# Substitutions in a minibinder against a thiolase C-terminal domain-containing protein

The target was a thiolase C-terminal domain-containing protein from a Dehalococcoidia bacterium.

Target sequence: MGDRDLADCDALVKAAKKAYSMAGINNPLKEIDVAEISEEYTYQELLWMEGLGFCERGEGGRLIDRGVTKIKGKLPVNPSGGVLSGNPVGVAGMIRVAEAVLQLRGEAADRQVKGTQVALAHGVTGICGQHQCVMILGNR

Starting minibinder: QKEEELEKELQKLARPIGPNVTVVFAMQSPNKQLAIKVRADDDDDDDDLLDALSQFFRSAIYAFSANQ

This is the structural model for those sequences.
Amino acid sequence: MGDRDLADCDALVKAAKKAYSMAGINNPLKEIDVAEISEEYTYQELLWMEGLGFCERGEGGRLIDRGVTKIKGKLPVNPSGGVLSGNPVGVAGMIRVAEAVLQLRGEAADRQVKGTQVALAHGVTGICGQHQCVMILGNR
Amino acid sequence: QKEEELEKELQKLARPIGPNVTVVFAMQSPNKQLAIKVRADDDDDDDDLLDALSQFFRSAIYAFSANQ
Repeated sequence: MGDRDLADCDALVKAAKKAYSMAGINNPLKEIDVAEISEEYTYQELLWMEGLGFCERGEGGRLIDRGVTKIKGKLPVNPSGGVLSGNPVGVAGMIRVAEAVLQLRGEAADRQVKGTQVALAHGVTGICGQHQCVMILGNR
Repeated sequence: QKEEELEKELQKLARPIGPNVTVVFAMQSPNKQLAIKVRADDDDDDDDLLDALSQFFRSAIYAFSANQ
């Protein structure tokens, strides 16, 4: 899958590593309680989870198949329902951040991941996904 | 210059999310990285922060991408 490892994956790996270093996160799958990622299609969700370090490259589908990313799984991804459009800089990025804040504050209603202390929001732009950003919000 | 402004804006927005909230923000382009960490240290209040923080996220992405 060489073409799936284009510059967009590289940029996300670098952004995530920097964010985790600043947040003191060594194992994101265990230490992040909820993630809101910007995906347009299912294959982008797999790429972003791999780039964020939730699993090894190529293993994103196994996370989903095992229920890890469901609302009651180990690391819920997009309990808000995900992205409505392919423009992550505009409304989609705002929604990801807003949902992450709601989760951290315990205010996400029936979408609430219980006990959230660390929430991640992800944004991407550029025709090849070459501009990647990661925001991590923590109560601690 | 723009990075300093983004850091100051994020600091202002992080305080109202809740007490002892830490916000880490990292952006990566092919040739450039921006990384900001802020911490809210007190019991401030208050505002309509979800909208403000979301606007910061959007503005930061636009500003960083447009300077390519």

All structures and changes in binding were computed, not measured.

## Phe25 to Tyr, Ser54 to Gln and Arg58 to His

Once Phe25 to Tyr, Ser54 to Gln and Arg58 to His were introduced, the predicted interaction was undermined, so the starting design remained the reference. On the binder's first strand, Tyr25 still lay against target Cys133 and Met135. In its second helix, however, both substituted residues lost target Met94, including a hydrogen bond from Ser54 to its backbone, which may explain the decline.

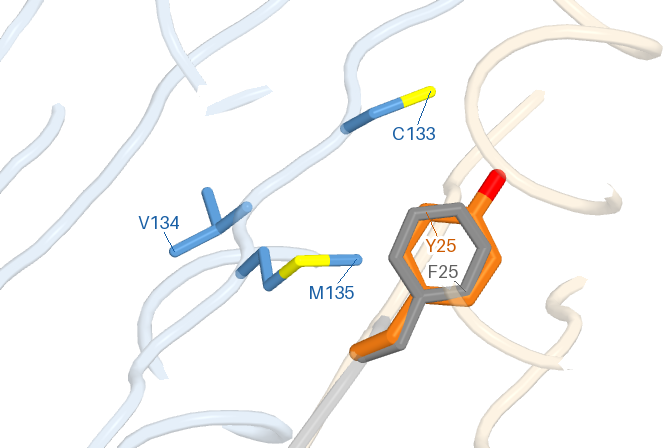
Phe25 to Tyr beside target Cys133 and Met135, with the old side chain gray, the new one orange and target residues blue. Only one of the repeated predictions is pictured each time, with dashes for its possible hydrogen bonds; the text counts only contacts that most of the models share.

## Ala26 to Leu, Ala35 to Gln and Leu50 to Trp

The design combining Ala26 to Leu, Ala35 to Gln and Leu50 to Trp was predicted to bind far more weakly than the reference. Both alanines had rested against the target helix around Lys18, and Leu50 against target Val101 and Leu102. Larger side chains plausibly crowded these sites, although no reliable binding position emerged to confirm this.

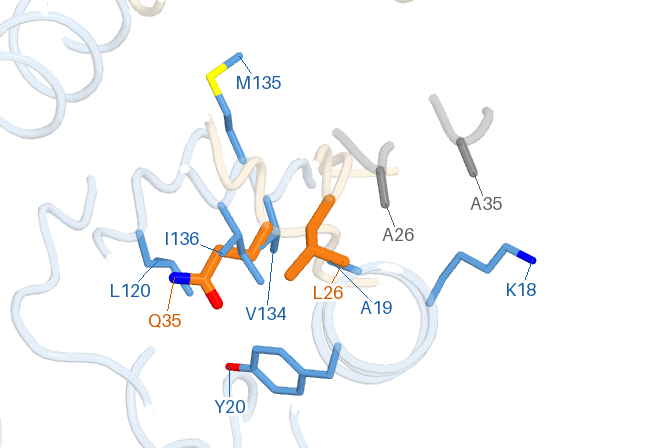
Ala26 to Leu and Ala35 to Gln, overlaid on the earlier pose near target Lys18, Ala19 and Val134.

## Gln55 to Ser, Ile61 to Phe and Gln68 to Tyr

The prediction classed Gln55 to Ser, Ile61 to Phe and Gln68 to Tyr as jointly affinity-lowering. Ile61 had fitted against target Thr125 and Cys133, whereas Phe61 only grazed target Met94. Neither Ser55 nor Tyr68 held a contact, and the binder shifted, perhaps because the ring did not fit the space isoleucine had occupied.

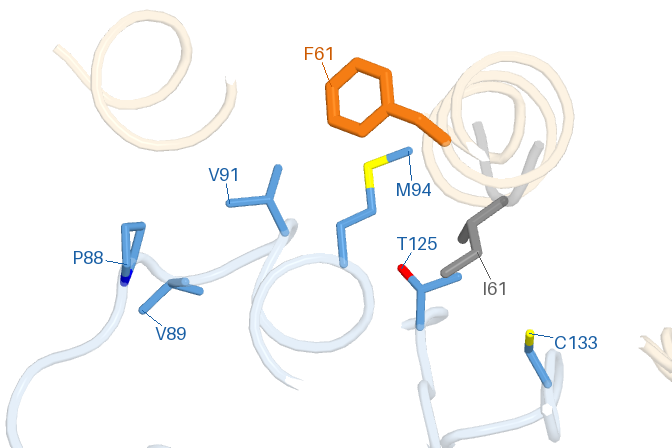
Ile61 to Phe with target Met94, Thr125 and Cys133.

## Lys37 to Phe, Leu49 to Ala and Phe56 to Gln

With Lys37 to Phe, Leu49 to Ala and Phe56 to Gln, the modelled interaction was severely undermined, and the binder could not be placed reliably. Lys37 had donated a hydrogen bond to the backbone of target Met22, which a phenyl ring cannot do, and Phe56 had covered target Met135. Leu49 had no lasting target contact, but may have supported the binder's fold.

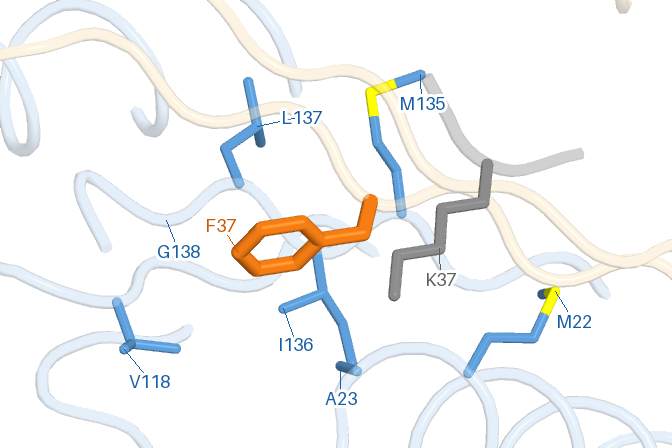
Lys37 to Phe, overlaid on the earlier pose near target Met22 and Ala23.

## Ala26 to Glu, Ser29 to Leu and Ile36 to Val

Built from the same reference, the design with Ala26 to Glu, Ser29 to Leu and Ile36 to Val was by far the weaker predicted binder. Ala26 had faced target Ala15, Lys18 and Ala19, where a long, charged side chain would probably be hard to bury. Leucine also lacked the hydroxyl with which Ser29 bonded to target His131, while Ile36 had been peripheral. The new complex was too uncertain to distinguish these effects.

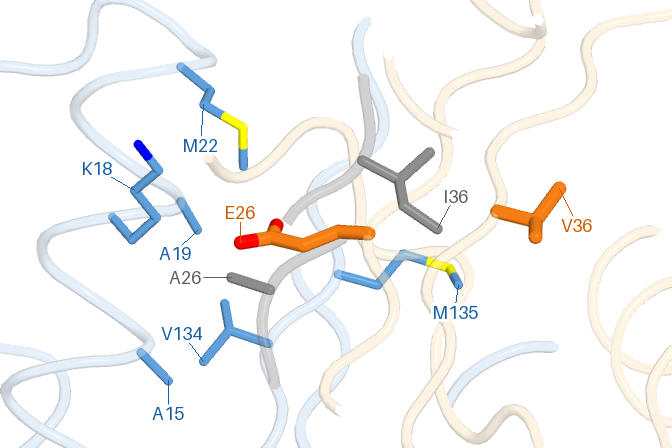
Ala26 to Glu and Ile36 to Val, overlaid on the earlier pose near target Ala15, Ala19 and Met22.

## Pro16 to Met and Phe25 to Met

Pro16 to Met with Phe25 to Met was computed to be strongly affinity-enhancing, and this design became the reference. Pro16 had only brushed target Arg105, but Met16 reached a hydrophobic patch at target Ala98, Val101 and Leu102. Met25 kept target Met135 and released Cys133. The binder shifted, bringing its first helix against target Met94 and Val97. Removing a helical proline or replacing a rigid ring with a flexible chain could have allowed this; neither was tested alone.

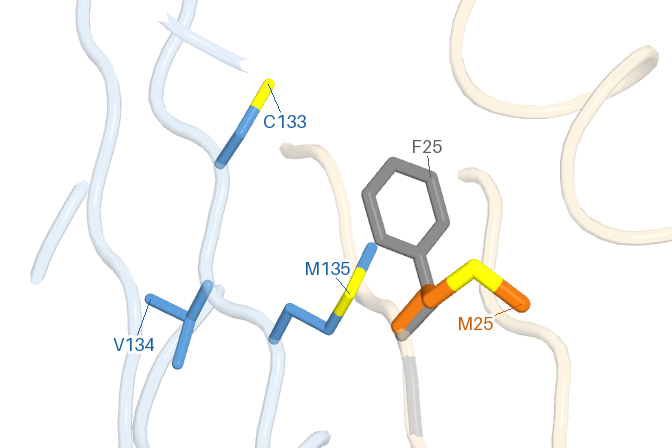
Phe25 to Met beside target Cys133, Val134 and Met135.

## Gln33 to Glu, Phe57 to Leu and Phe64 to Tyr

Once Gln33 to Glu, Phe57 to Leu and Phe64 to Tyr were made, predicted binding fell below that of the new reference. Glu33 lost target Lys18 despite their opposite charges, and Leu57 no longer reached target Met135. Phe64 had lain against target Val89 and Thr125, but Tyr64 merely skimmed the latter, suggesting that its hydroxyl was poorly accommodated.

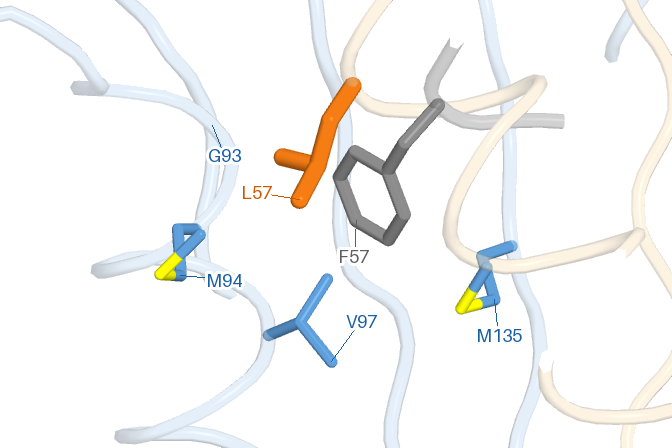
Phe57 to Leu with target Gly93, Met94 and Met135.

## Leu10 to Glu, Ala63 to Tyr and Phe64 to Leu

The design carrying Leu10 to Glu, Ala63 to Tyr and Phe64 to Leu was a weaker predicted binder than the reference. Glu10 gave up target Met94, consistent with a charge being ill suited to that nonpolar side chain. Tyr63 lost target His131, and Leu64 met that histidine instead of target Val89 and Thr125.

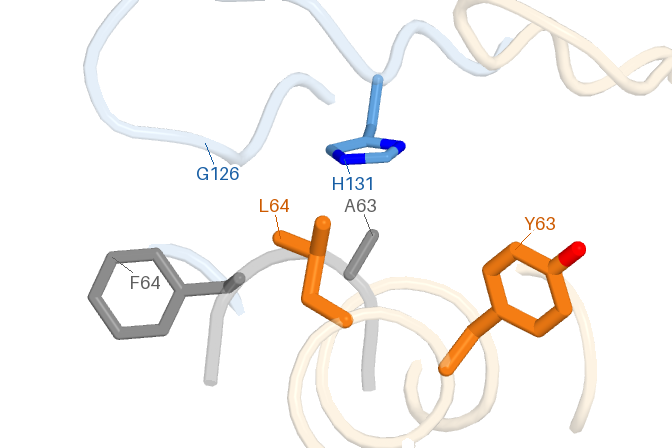
Phe64 to Leu and Ala63 to Tyr near target Gly126 and His131, with the old binder overlaid on the new pose.

## Leu13 to Phe, Gln28 to Met and Ala35 to Arg

Together, Leu13 to Phe, Gln28 to Met and Ala35 to Arg were predicted to be sharply affinity-lowering, and gave no dependable complex. Leu13 had touched target Val97 and Ala98, while Gln28 and Ala35 had lined the target helix from Ala11 to Met22. Added bulk may have been responsible, as may a positive charge placed beside target Lys18.

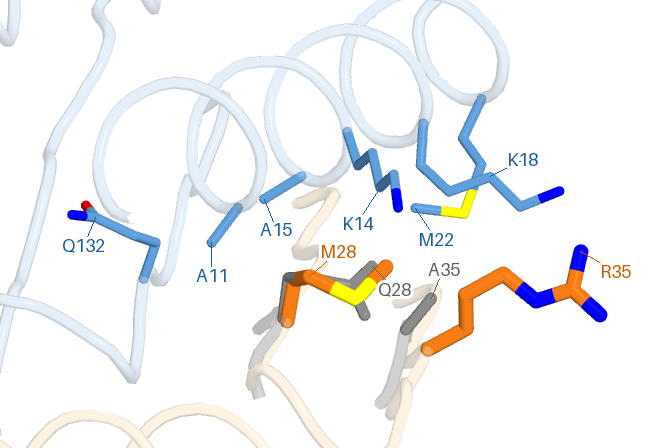
Gln28 to Met and Ala35 to Arg with target Ala11, Lys14, Lys18 and Met22.

## Asn20 to Trp and Ala26 to Trp

After Asn20 to Trp and Ala26 to Trp, the computed interaction was greatly weakened and its geometry uncertain. Asn20 and Ala26 had formed backbone hydrogen bonds with target Arg140 and Val134, respectively. Like leucine and glutamate, tryptophan at binder position 26 was probably too large to fit against the target helix while the strands stayed paired.

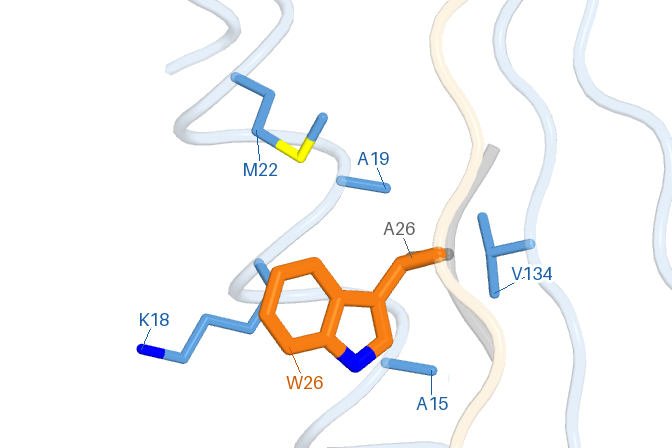
Ala26 to Trp among target Ala15, Lys18, Ala19 and Val134.

## Met16 to Asn and Phe57 to Leu

The design with Met16 to Asn and Phe57 to Leu was predicted to bind about as well as the reference, which was retained. Asn16 traded the hydrophobic patch for a backbone hydrogen bond to target Arg105, and Leu57 kept only target Met94. Binder Leu49 and Leu53 moved onto that patch, possibly compensating. Neither Met16 nor Phe57 therefore appeared indispensable.

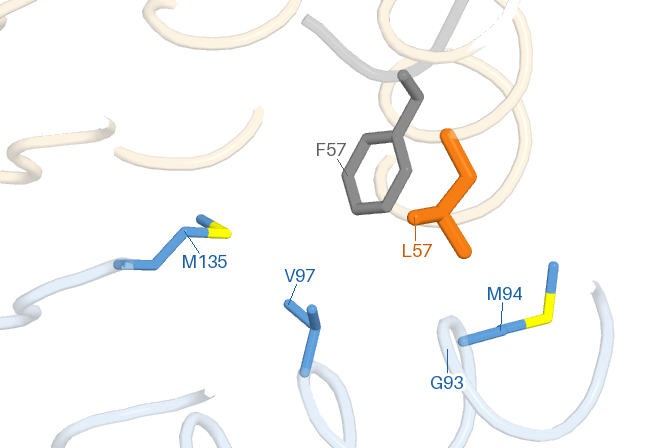
Phe57 to Leu near target Gly93, Met94, Val97 and Met135.

## Glu9 to Leu and Lys37 to Arg

Glu9 to Leu with Lys37 to Arg was classed as affinity-preserving in the prediction and was not carried forward. Leu9 touched target Met94 as glutamate had, and Arg37 stayed against target Met22, though without lysine's hydrogen bond. The aliphatic portions of the old and new side chains may have served equally well.

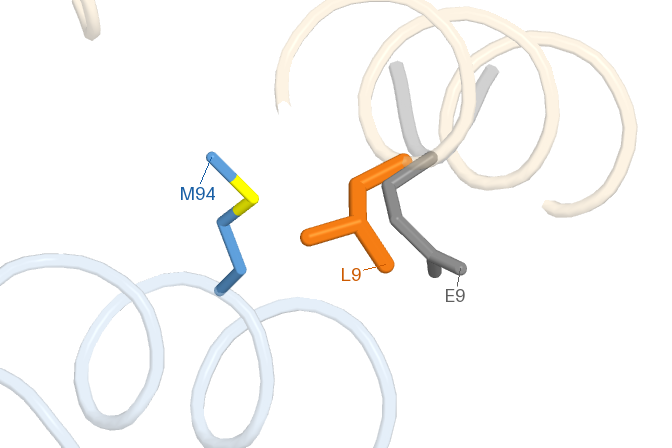
Glu9 to Leu beside target Met94.

## Val21 to Arg, Val24 to Thr and Phe64 to Trp

Once Val21 to Arg, Val24 to Thr and Phe64 to Trp were introduced, the predicted interaction was strengthened, and this design became the reference. In the loop before the first strand, Arg21 exchanged target Leu104 and Leu137 for Gly138 and a hydrogen bond to Asn139, despite approaching the like-charged target Arg105. Thr24, similar in shape to valine, retained the same contacts. Trp64 kept target Thr125 and reached His131 instead of Val89. The gain could not be assigned to any single substitution.

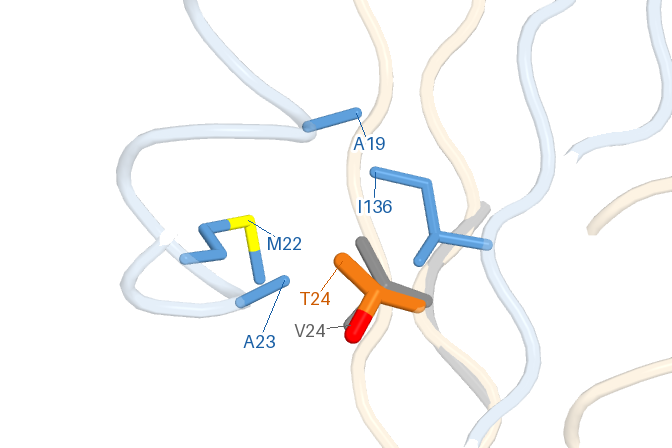
Val24 to Thr with target Ala19, Met22, Ala23 and Ile136.

## Arg21 to Tyr and Ala63 to Ser

Built from this reference, the design with Arg21 to Tyr and Ala63 to Ser was the weaker predicted binder. Tyr21 removed the charge near target Arg105 and touched Leu104, but no longer hydrogen-bonded to target Asn139. Ser63 lost a marginal contact with target His131. The missing bond may have mattered, as may the withdrawal of the binder's first helix from target Met94 and Ala98.

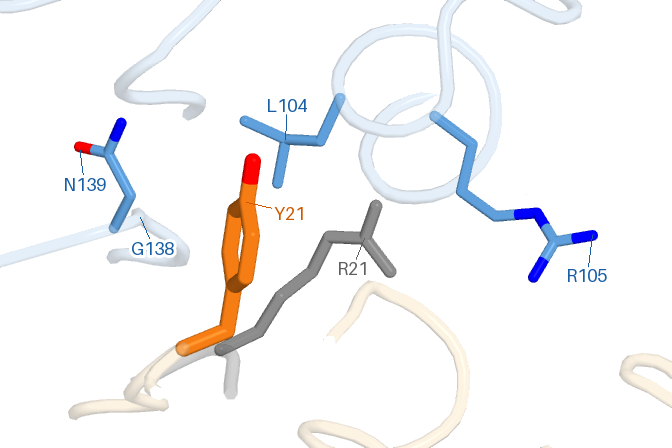
Arg21 to Tyr among target Leu104, Arg105, Gly138 and Asn139.

## Glu9 to Leu and Ala26 to Val

Glu9 to Leu with Ala26 to Val was computed to be affinity-preserving, leaving the reference unchanged. Leu9 again met target Met94. Val26 maintained alanine's contacts with target Ala15, Lys18 and Ala19 and its backbone bond to Val134, so this site apparently had room for a small branched side chain.

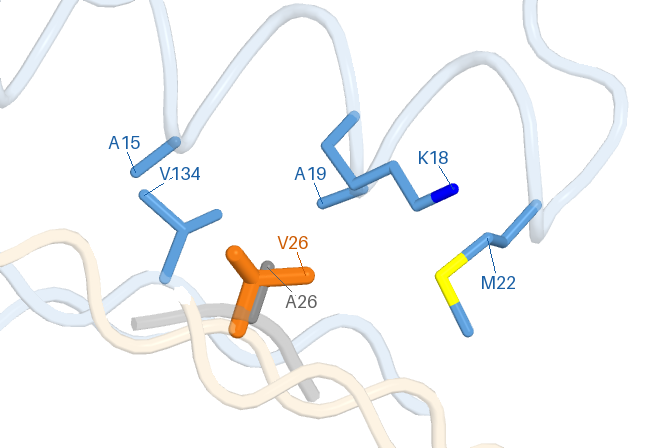
Ala26 to Val among target Ala15, Lys18, Ala19 and Val134.

## Val23 to Leu, Ser29 to Leu and Gln68 to Asn

With Val23 to Leu, Ser29 to Leu and Gln68 to Asn, the modelled interaction was undermined. Leu23 still covered target Met135 and Leu137, but binder Phe56 and Phe57 lost target Cys133 and Met135, respectively, possibly through crowding. Leu29 touched target His131 without serine's hydrogen bond, and the binder's last residue remained unengaged.

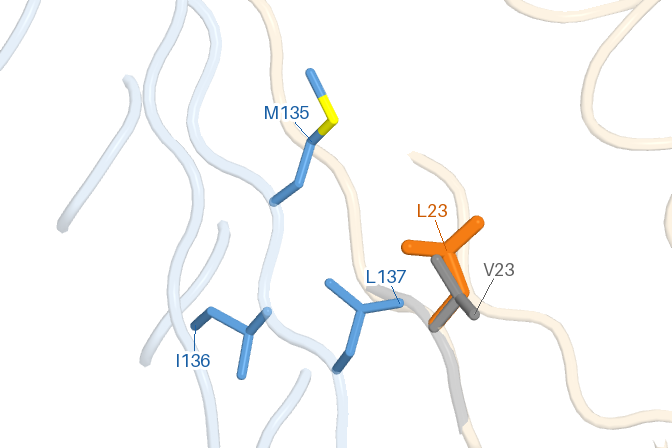
Val23 to Leu beside target Met135 and Leu137.

## Ala26 to Val, Lys37 to Arg and Gln68 to Asn

The design combining Ala26 to Val, Lys37 to Arg and Gln68 to Asn roughly matched the reference in predicted affinity and was not adopted. Val26 again preserved alanine's contacts, and Arg37 this time kept the hydrogen bond to the backbone of target Met22. Asn68 made no stable contact and seemed an unlikely cause of the preceding decline.

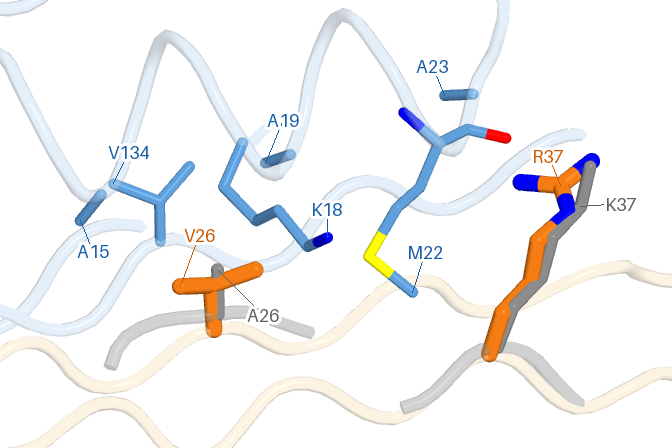
Ala26 to Val and Lys37 to Arg with target Ala15, Ala19, Met22 and Val134.

## Arg15 to Lys and Met27 to Leu

Arg15 to Lys with Met27 to Leu was predicted to be affinity-preserving, and the reference stood. Neither side chain at binder position 15 engaged the target steadily, and Leu27 replaced methionine's hydrophobic contact with target Cys133. Binder Ser29 lost its hydrogen bond to target His131 while staying in contact, suggesting that this bond was dispensable.

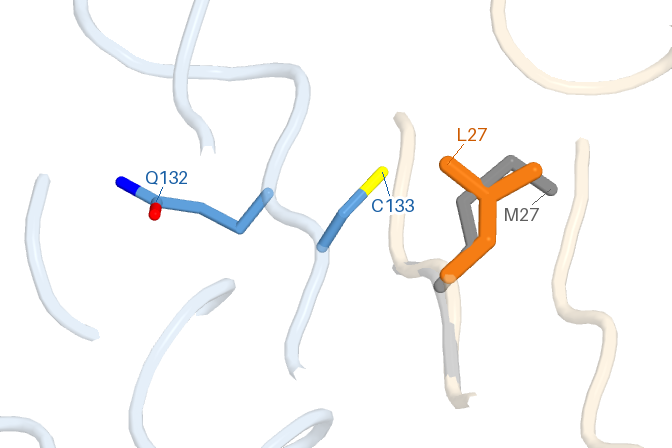
Met27 to Leu beside target Gln132 and Cys133.

## What the predictions favored

The best design carried Pro16 to Met, Val21 to Arg, Val24 to Thr, Phe25 to Met and Phe64 to Trp. It had a confidently modelled interface and was predicted to bind far better than the starting design.

Final sequence: QKEEELEKELQKLARMIGPNRTVTMAMQSPNKQLAIKVRADDDDDDDDLLDALSQFFRSAIYAWSANQ

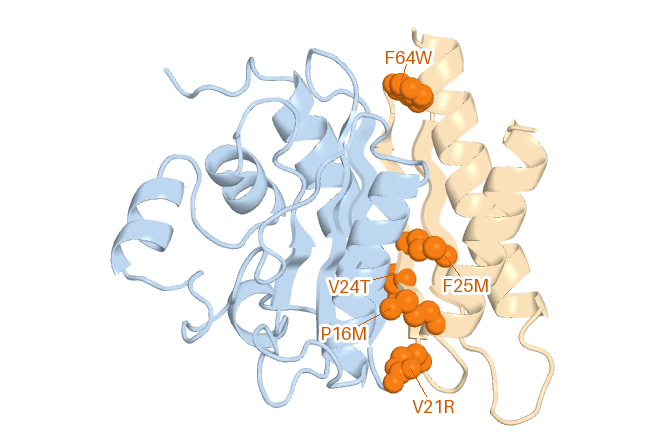
The final complex, with the target pale blue, the binder pale orange and the substituted side chains as orange spheres.

The predictions favored a binder strand whose residues 22, 24, 26 and 28 paired through the backbone with target Gly138, Ile136, Val134 and Gln132. Facing the target helix, compact side chains suited this strand: valine or threonine at 24 and alanine or valine at 26, supported by binder Ala35 and by lysine or arginine at 37. Its other face was best kept hydrophobic, with Val23, Met25 and methionine or leucine at 27 covering target Leu137, Met135 and Cys133.

Around the strand, the predictions favored nonpolar helical residues, with binder Leu10, Leu13 and Met16 along the target helix from Met94 to Leu102, and binder Phe56 and Phe57 over target Met135. At the edges, they favored binder Ile61 against target Val89, Trp64 against target Thr125 and His131, and Arg21 bonded to target Asn139.

They argued most strongly against designs with side chains larger than valine at binder position 26, long polar residues at 35, or the combined replacement of Lys37, Leu49 and Phe56. Because every design changed several residues, these preferences remained inferences from combinations.